# Tuning a nanobody against CutA

The target is the cation tolerance protein CutA, from the Microgenomates group.

Target sequence: MKTYPLTLTYITCKDESEAMRIGTELLRRRLCGCINIIPAMTSVYFWPPESDAIEEAHETVLIAKTIPERYPELEQTVLKIHSYDTPCVMAIPVSQVADKYYRWLMKEMEGSHETAG

Starting nanobody, numbered sequentially: QVQLQESGGGLVQAGGSLRLSCAVSGSISSFKSVDWYRQAPGKQRELVASLYRDGDTGYADSVKGRFTITRDNAKNTVYLQMNSLKPEDTAVYYCHALGPTDGGPRSPNDYWGQGTQVTVSS

Co-folded model of the target and the binder:
């Protein structure tokens, strides 16, 4: 099925500890079904605004796999708990995904399994 | 420049209580959160409790129901009430704050206190 409403949330973090902290909080709130942490990334950008000065930072990428309906609350949660004032938080729409993987992800975001007994 | 000063640590018997204080220079309400971390010898520093600007709180599972984080905006102070203390709670406790920013979009906005020792004896 080509139109699964799946979203990757791309988040840059100051380090792996922050990525883990934010990612596990999103999981606990069922705002995503899975996270990936990519511990080594170099960001390069102009700073301060409208400057020609190039700044380089070593950061960690957090990817949270979610759906469009959950993204607004996911974003607000990230903005609340992220150490940066203006963090990179963006949604990337997924055009296709394996059916079995999507079904597993959706089940995980439906909430906790009922406790037996 | 933001300064965080912890106090209230010490030696306490198991089952006892302590209240840690973190005095924050400037307006405490301007931060995204004020948090308590702890670090036992040979262990990674771990988040214990968070108090967010909107009043929401978070706790590590190991302390939920025993510890309570609160604030007094007039005194620019955050408290960690620690009840039913266990030897496993022995650690250096650090006050931590997120924001306010004076840097770029990727500049870390976190501030740390010097830490206060809590020792729980059996």
């Amino acid at each position: 099925m080509k139109t699964y409403p799946l979203t990757l949330t791309y988040i840059t973090c100051k380090d792996e500890s922050e990525a883990m902290r934010i990612g596990t909080e999103l999981l606990r709130r069922r705002l995503c079904g899975c996270i990936n942490i990519i511990p080594a990334m170099t960001s390069v950008y102009f700073w301060p605004p409208e400057s020609d000065a190039i700044e380089e930072a070593h950061e960690t990428v957090l990817i949270a796999k979610t759906i469009p309906e959950r993204y607004p609350e996911l974003e607000q949660t990230v903005l609340k708990i992220h150490s940066y004032d203006t963090p990179c938080v963006m949604a990337i729409p997924v055009s296709q995904v394996a059916d079995k993987y999507y079904r597993w992800l959706m089940k995980e975001m439906e909430g906790s399994h009922e406790t037996a007994g | 420049q933001v300064q965080l000063q912890e106090s209230g640590g010490g030696l306490v018997q198991a089952g006892g209580s302590l209240r840690l204080s973190c005095a924050v220079s400037g307006s405490i309400s301007s931060f995204k959160s004020v948090d308590w971390y702890r670090q036992a010898p040979g262990k990674q520093r771990e988040l214990v409790a968070s108090l967010y600007r909107d009043g929401d709180t978070g706790y590590a599972d190991s302390v939920k129901g025993r510890f309570t984080i609160t604030r007094d905006n007039a005194k620019n102070t955050v408290y960690l009430q620690m009840n039913s203390l266990k030897p496993e709670d022995t650690a250096v406790y650090y006050c931590h704050a997120l924001g306010p920013t004076d840097g770029g979009p990727r500049s870390p906005n976190d501030y740390w206190g010097q830490g206060t020792q809590v020792t729980v004896s059996s």

Every structure here is predicted, and each effect on binding reflects a model's assessment of the interface rather than a measurement.

## Step 1

Q: What does G104L + R106Y + S107G + D110Y do in the binder's CDR3?

A: Computed binding goes down, and the model cannot place the nanobody reliably. In the parent, R106 and D110 form salt bridges with target E59 and K14. Losing both charges may contribute.

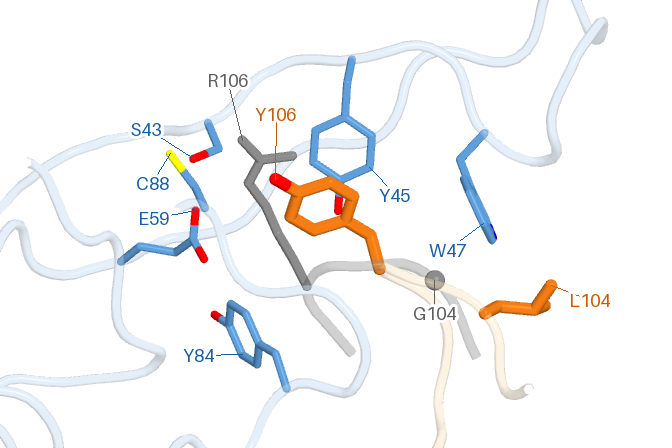
R106Y and G104L near target Y45, W47 and E59, with old side chains gray, new ones orange and target residues blue. These views use one predicted model apiece and draw its polar contacts as dashes; a bond that most other predictions lack is treated as absent in the text.

## Step 2

Q: How does K32Y + Y52R + P108S + N109E fare?

A: The modelled interaction gets weaker, with no dependable pose. The parent's K32, in CDR1, hydrogen-bonds to the backbone of target L79, H82 and Y84, which tyrosine probably cannot replicate. Y52R also puts a positive charge where a ring meets target K80 and I81.

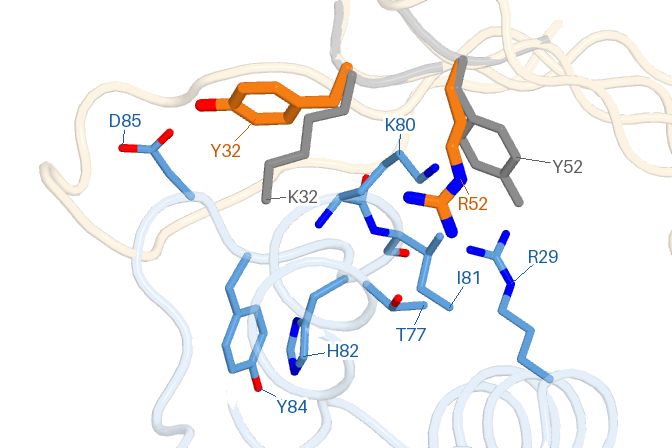
K32Y and Y52R overlaid on the parent's pose, near target K80, I81 and H82.

## Step 3

Q: What about Y52F + D56S + L98W + S107R?

A: Computed binding falls and the placement becomes uncertain. D56S removes a CDR2 charge that pairs with target R29 and K80, while positions 98 and 107 gain bulk beside target S83. Either could interfere.

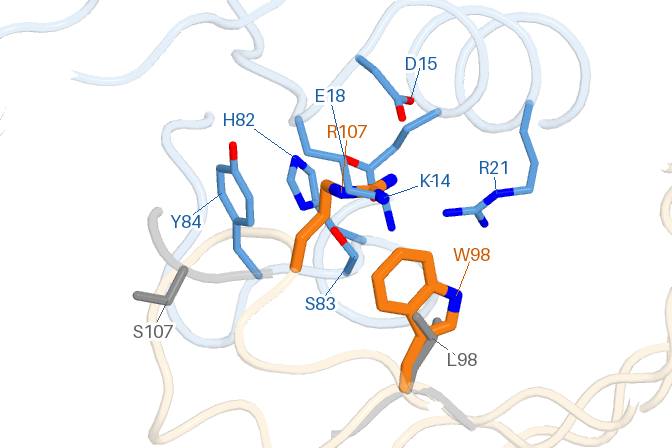
L98W and S107R overlaid on the parent's pose, near target K14, S83 and Y84.

## Step 4

Q: What follows from D56V + G103E?

A: A weaker modelled interaction, without a settled pose. Binder G103 has no lasting target contact in the parent, so the clearer loss is D56's pair of salt bridges, which valine cannot make.

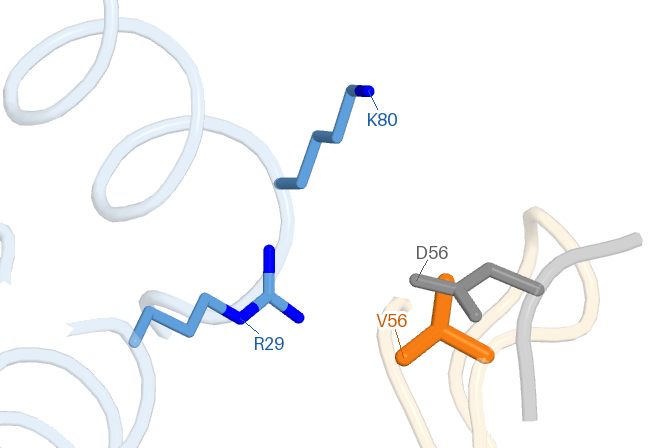
D56V beside target R29 and K80.

## Step 5

Q: What happens with S33Y + P105H + R106I + P108G?

A: The modelled interaction gets stronger, and this becomes the parent. In CDR1, Y33 rests against target helix residues R21 and I81, where serine had no stable contact. I106 gives up arginine's salt bridge to target E59 but lies against Y45, W47 and Y84. G108's backbone hydrogen-bonds to target K14 and S83, while H105 only grazes W47, which proline sat against.

The pose shifts too: binder D35 and S50 now engage target R21, and T101 hydrogen-bonds to target D85. No single change can claim the gain.

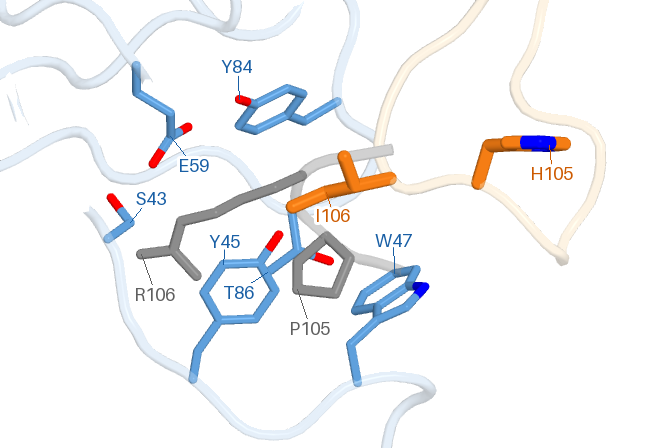
R106I and P105H near target Y45, W47, E59 and Y84.

## Step 6

Q: What does D56G do alone?

A: Computed binding drops sharply, and the pose becomes unreliable. Glycine removes the carboxylate that bridges target R29 and K80. Serine and valine here also appeared in weaker designs, suggesting this basic patch needs an acidic partner.

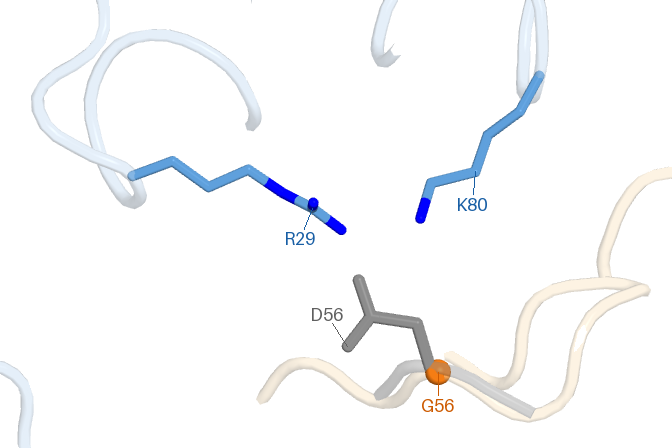
D56G overlaid on the parent's pose, beside target R29 and K80.

## Step 7

Q: And Y33L?

A: The modelled interaction gets much weaker, with no convincing placement. Leucine is hydrophobic, but its branched shape may fit target R21 and I81 less well than tyrosine's flat ring.

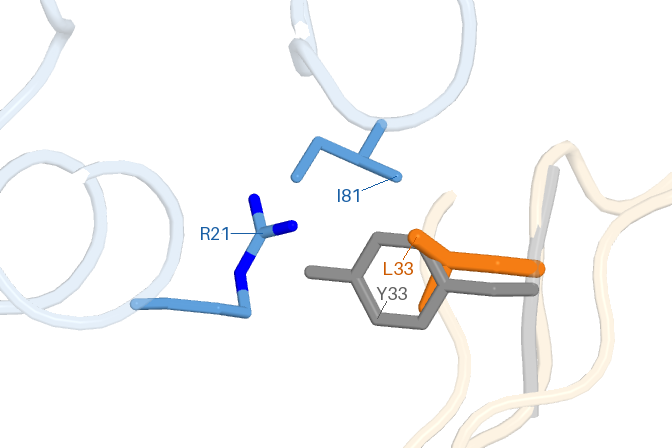
Y33L beside target R21 and I81.

## Step 8

Q: How does Y52R + D54R + G104R + D110Q turn out?

A: Computed binding goes far down, leaving the pose unresolved. The parent's Y52 hydrogen-bonds to target R21 and E25, while D54 and D110 pair with target K80 and K14. Removing two acids and adding three arginines probably clashes with these positive charges.

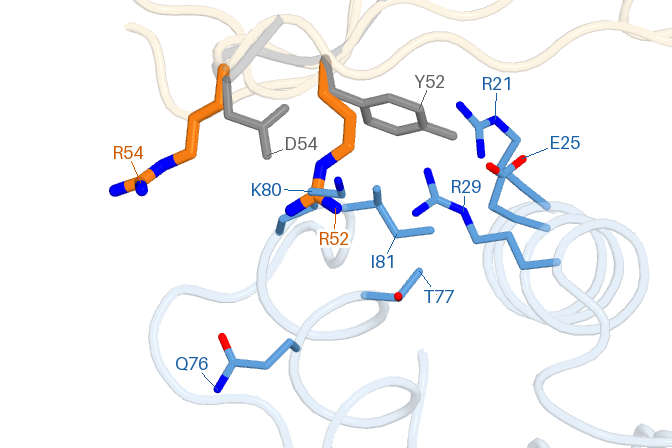
Y52R and D54R overlaid on the parent's pose, near target R21, E25 and K80.

## Step 9

Q: What comes of G104P in CDR3?

A: Computed binding goes up, and the proline is carried forward. Glycine only brushes target W47, whereas proline nestles against both W47 and T86 and may stiffen the binder's loop.

The gain comes despite lost hydrogen bonds from binder T101 and G108 to target D85 and S83, and a lost I106 contact with target Y84. Binder D102 also ends up near the like-charged target D85.

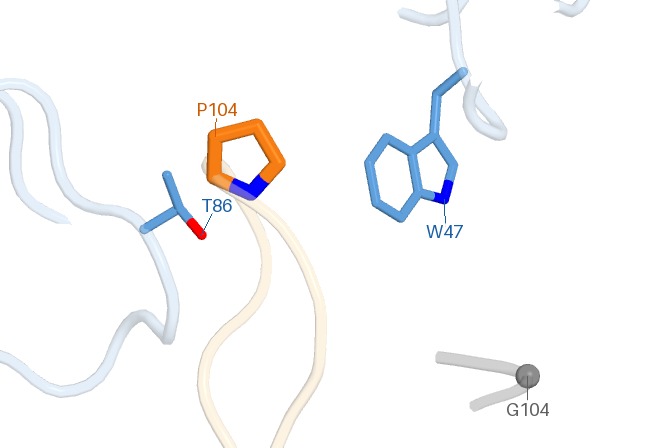
G104P near target W47 and T86, with the previous binder overlaid on the new pose.

## Step 10

Q: What is the effect of Y33L + S107A?

A: The modelled interaction weakens greatly, and no clear pose emerges. Alanine lacks the hydroxyl that lets binder S107 hydrogen-bond to target K14. However, Y33L was already costly alone, so this says little about alanine.

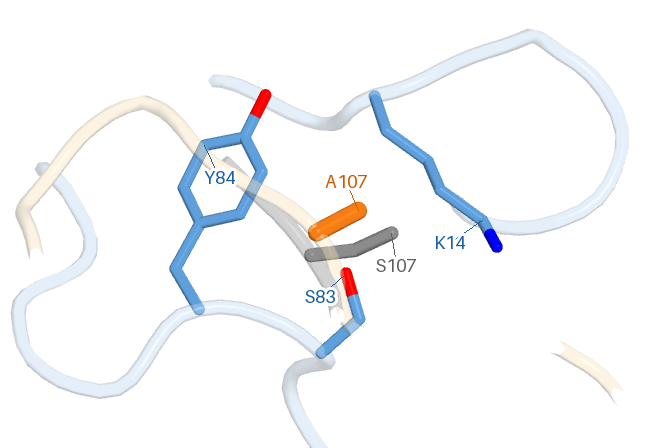
S107A near target K14, S83 and Y84.

## Step 11

Q: Where does G103D + S107L lead?

A: To much lower computed binding and an uncertain placement. The parent's G103 makes backbone hydrogen bonds with target D85 and T86, so an aspartate could distort that fit or repel D85. Leucine at 107 also cannot keep serine's hydrogen bond to target K14.

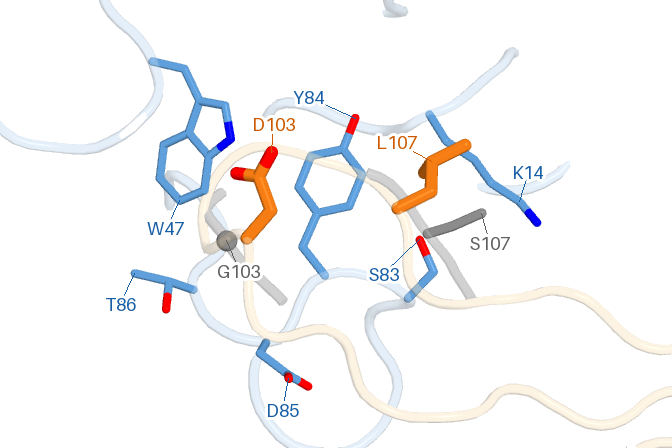
S107L and G103D near target K14, Y84, D85 and T86.

## Step 12

Q: What does Y33S + T101S + P104G + S107G do?

A: Computed binding goes down and the pose shifts. Each smaller residue gives up contact: position 33 with target R21, 101 with Y84, 104 with T86, and 107 its hydrogen bond to K14. Binder D35 and S50 also release target R21. New contacts from binder H105 and I106 apparently do not compensate.

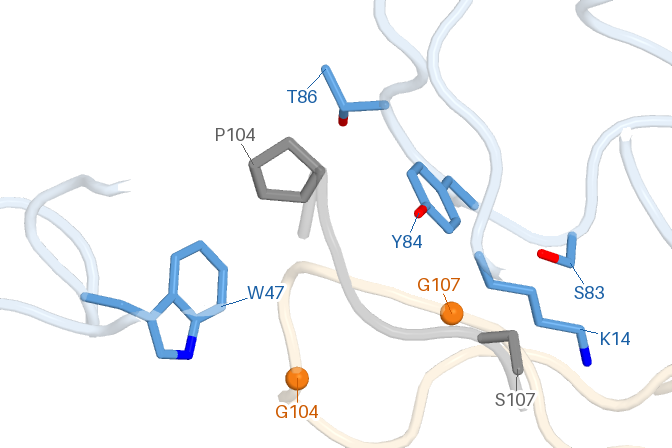
S107G and P104G near target K14, W47, Y84 and T86.

## Step 13

Q: How about Y52F + T57R + T101D + D102E?

A: The modelled interaction is far weaker, and the model settles on no pose. Binder T101 lies against target Y84 and D85, so T101D adds a second acid near D85. T57R puts a positive charge near target R29. Repulsion is plausible at both sites.

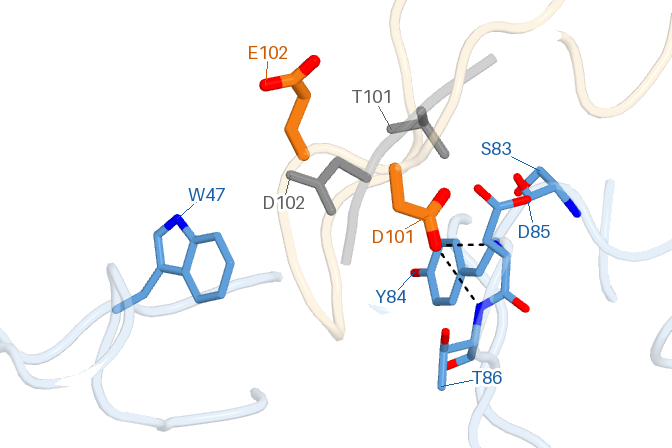
T101D and D102E near target W47, Y84 and D85.

## Step 14

Q: What happens with G58S + D102Y?

A: Computed binding rises, making this the new parent. In CDR2, S58 hydrogen-bonds to target E25, which glycine only skims. Y102 has just slight contact with target W47 and D85, but removes the negative charge beside D85. Either change, or both, may explain the gain.

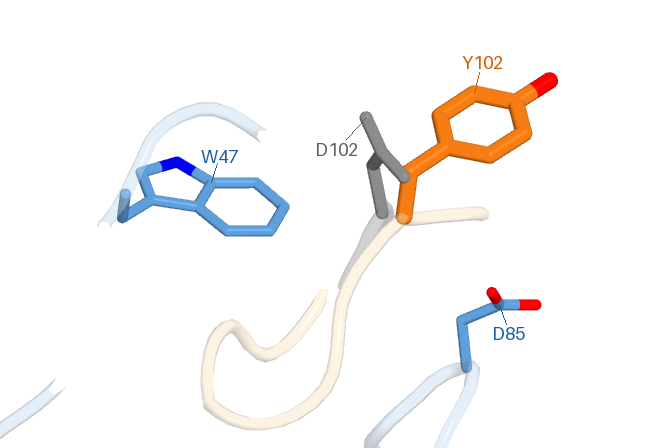
D102Y near target W47 and D85.

## Step 15

Q: What does S107G do by itself?

A: The modelled interaction gets weaker. The parent's serine hydrogen-bonds to target K14 and S83 and sits against Y84, while glycine keeps only faint contact with S83 and Y84. The small hydroxyl side chain appears to hold this part of CDR3 in place.

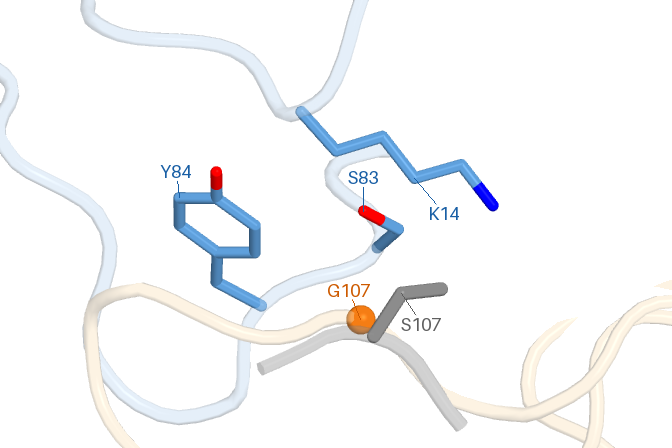
S107G near target K14, S83 and Y84.

## Step 16

Q: And D110E?

A: Computed binding stays about level, so the parent is kept. The longer glutamate forms a salt bridge with target K14, which aspartate now hardly reaches. The contacts do not explain why this brings no gain.

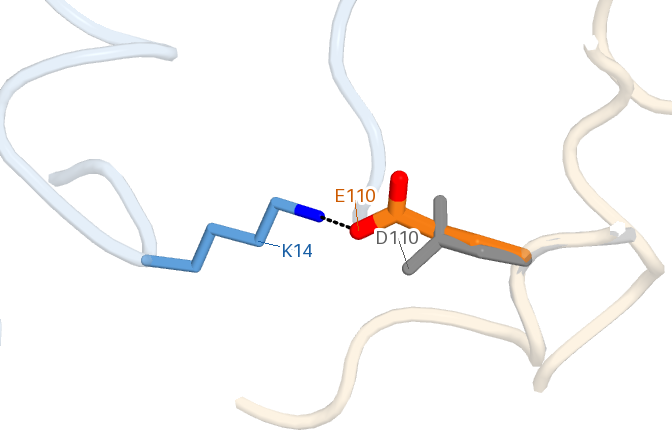
D110E beside target K14.

## Step 17

Q: What results from Y33W + S50A + D54A + Y102F?

A: Computed binding goes down. W33 extends its contact beyond target R21 to I81, H82 and S83, and F102 settles against target W47 and P49. But the alanines remove S50's hydrogen bond to target R21 and D54's salt bridge to K80, and binder D35 loses its bridge to R21. These polar losses may outweigh the added packing.

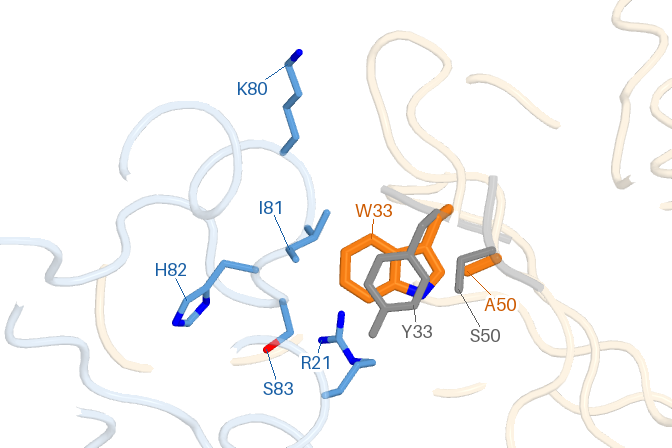
Y33W and S50A near target R21, I81, H82 and S83.

## What the predictions favor

The best design comes from step 14 and carries S33Y + G58S + D102Y + G104P + P105H + R106I + P108G. Its modelled interaction is much stronger than the starting design's, with moderate confidence in the interface.

Final sequence: QVQLQESGGGLVQAGGSLRLSCAVSGSISSFKYVDWYRQAPGKQRELVASLYRDGDTSYADSVKGRFTITRDNAKNTVYLQMNSLKPEDTAVYYCHALGPTYGPHISGNDYWGQGTQVTVSS

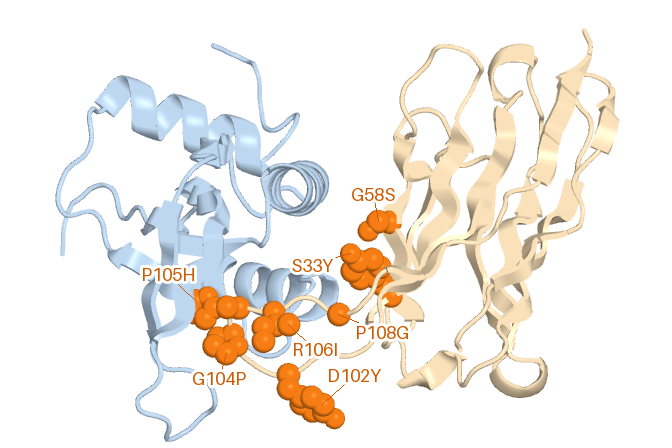
The final complex, with the target pale blue, the binder pale orange and changed side chains as orange spheres.

Against the target's helices, the predictions favor acidic and polar partners. Binder D56 pairs with target R29 and K80, D54 with K80, and D61 with R28. Binder D35 and S50 hold target R21, and S58 bonds to E25. Rings suit this face too, with binder Y33 on target R21 and Y52 on K80 and I81. Binder K32 ties into the target backbone at L79, H82 and Y84.

In CDR3, they favor compact hydrophobic residues, P104 and I106, against target W47. Binder G103 makes a backbone bond to target T86, H105 meets Y45 and E59, and S107's hydroxyl reaches K14 and S83.

Single changes argue against glycine at 56 or 107 and leucine at 33. Combined changes suggest, less firmly, avoiding arginine near the target's basic patch and acids near its D85.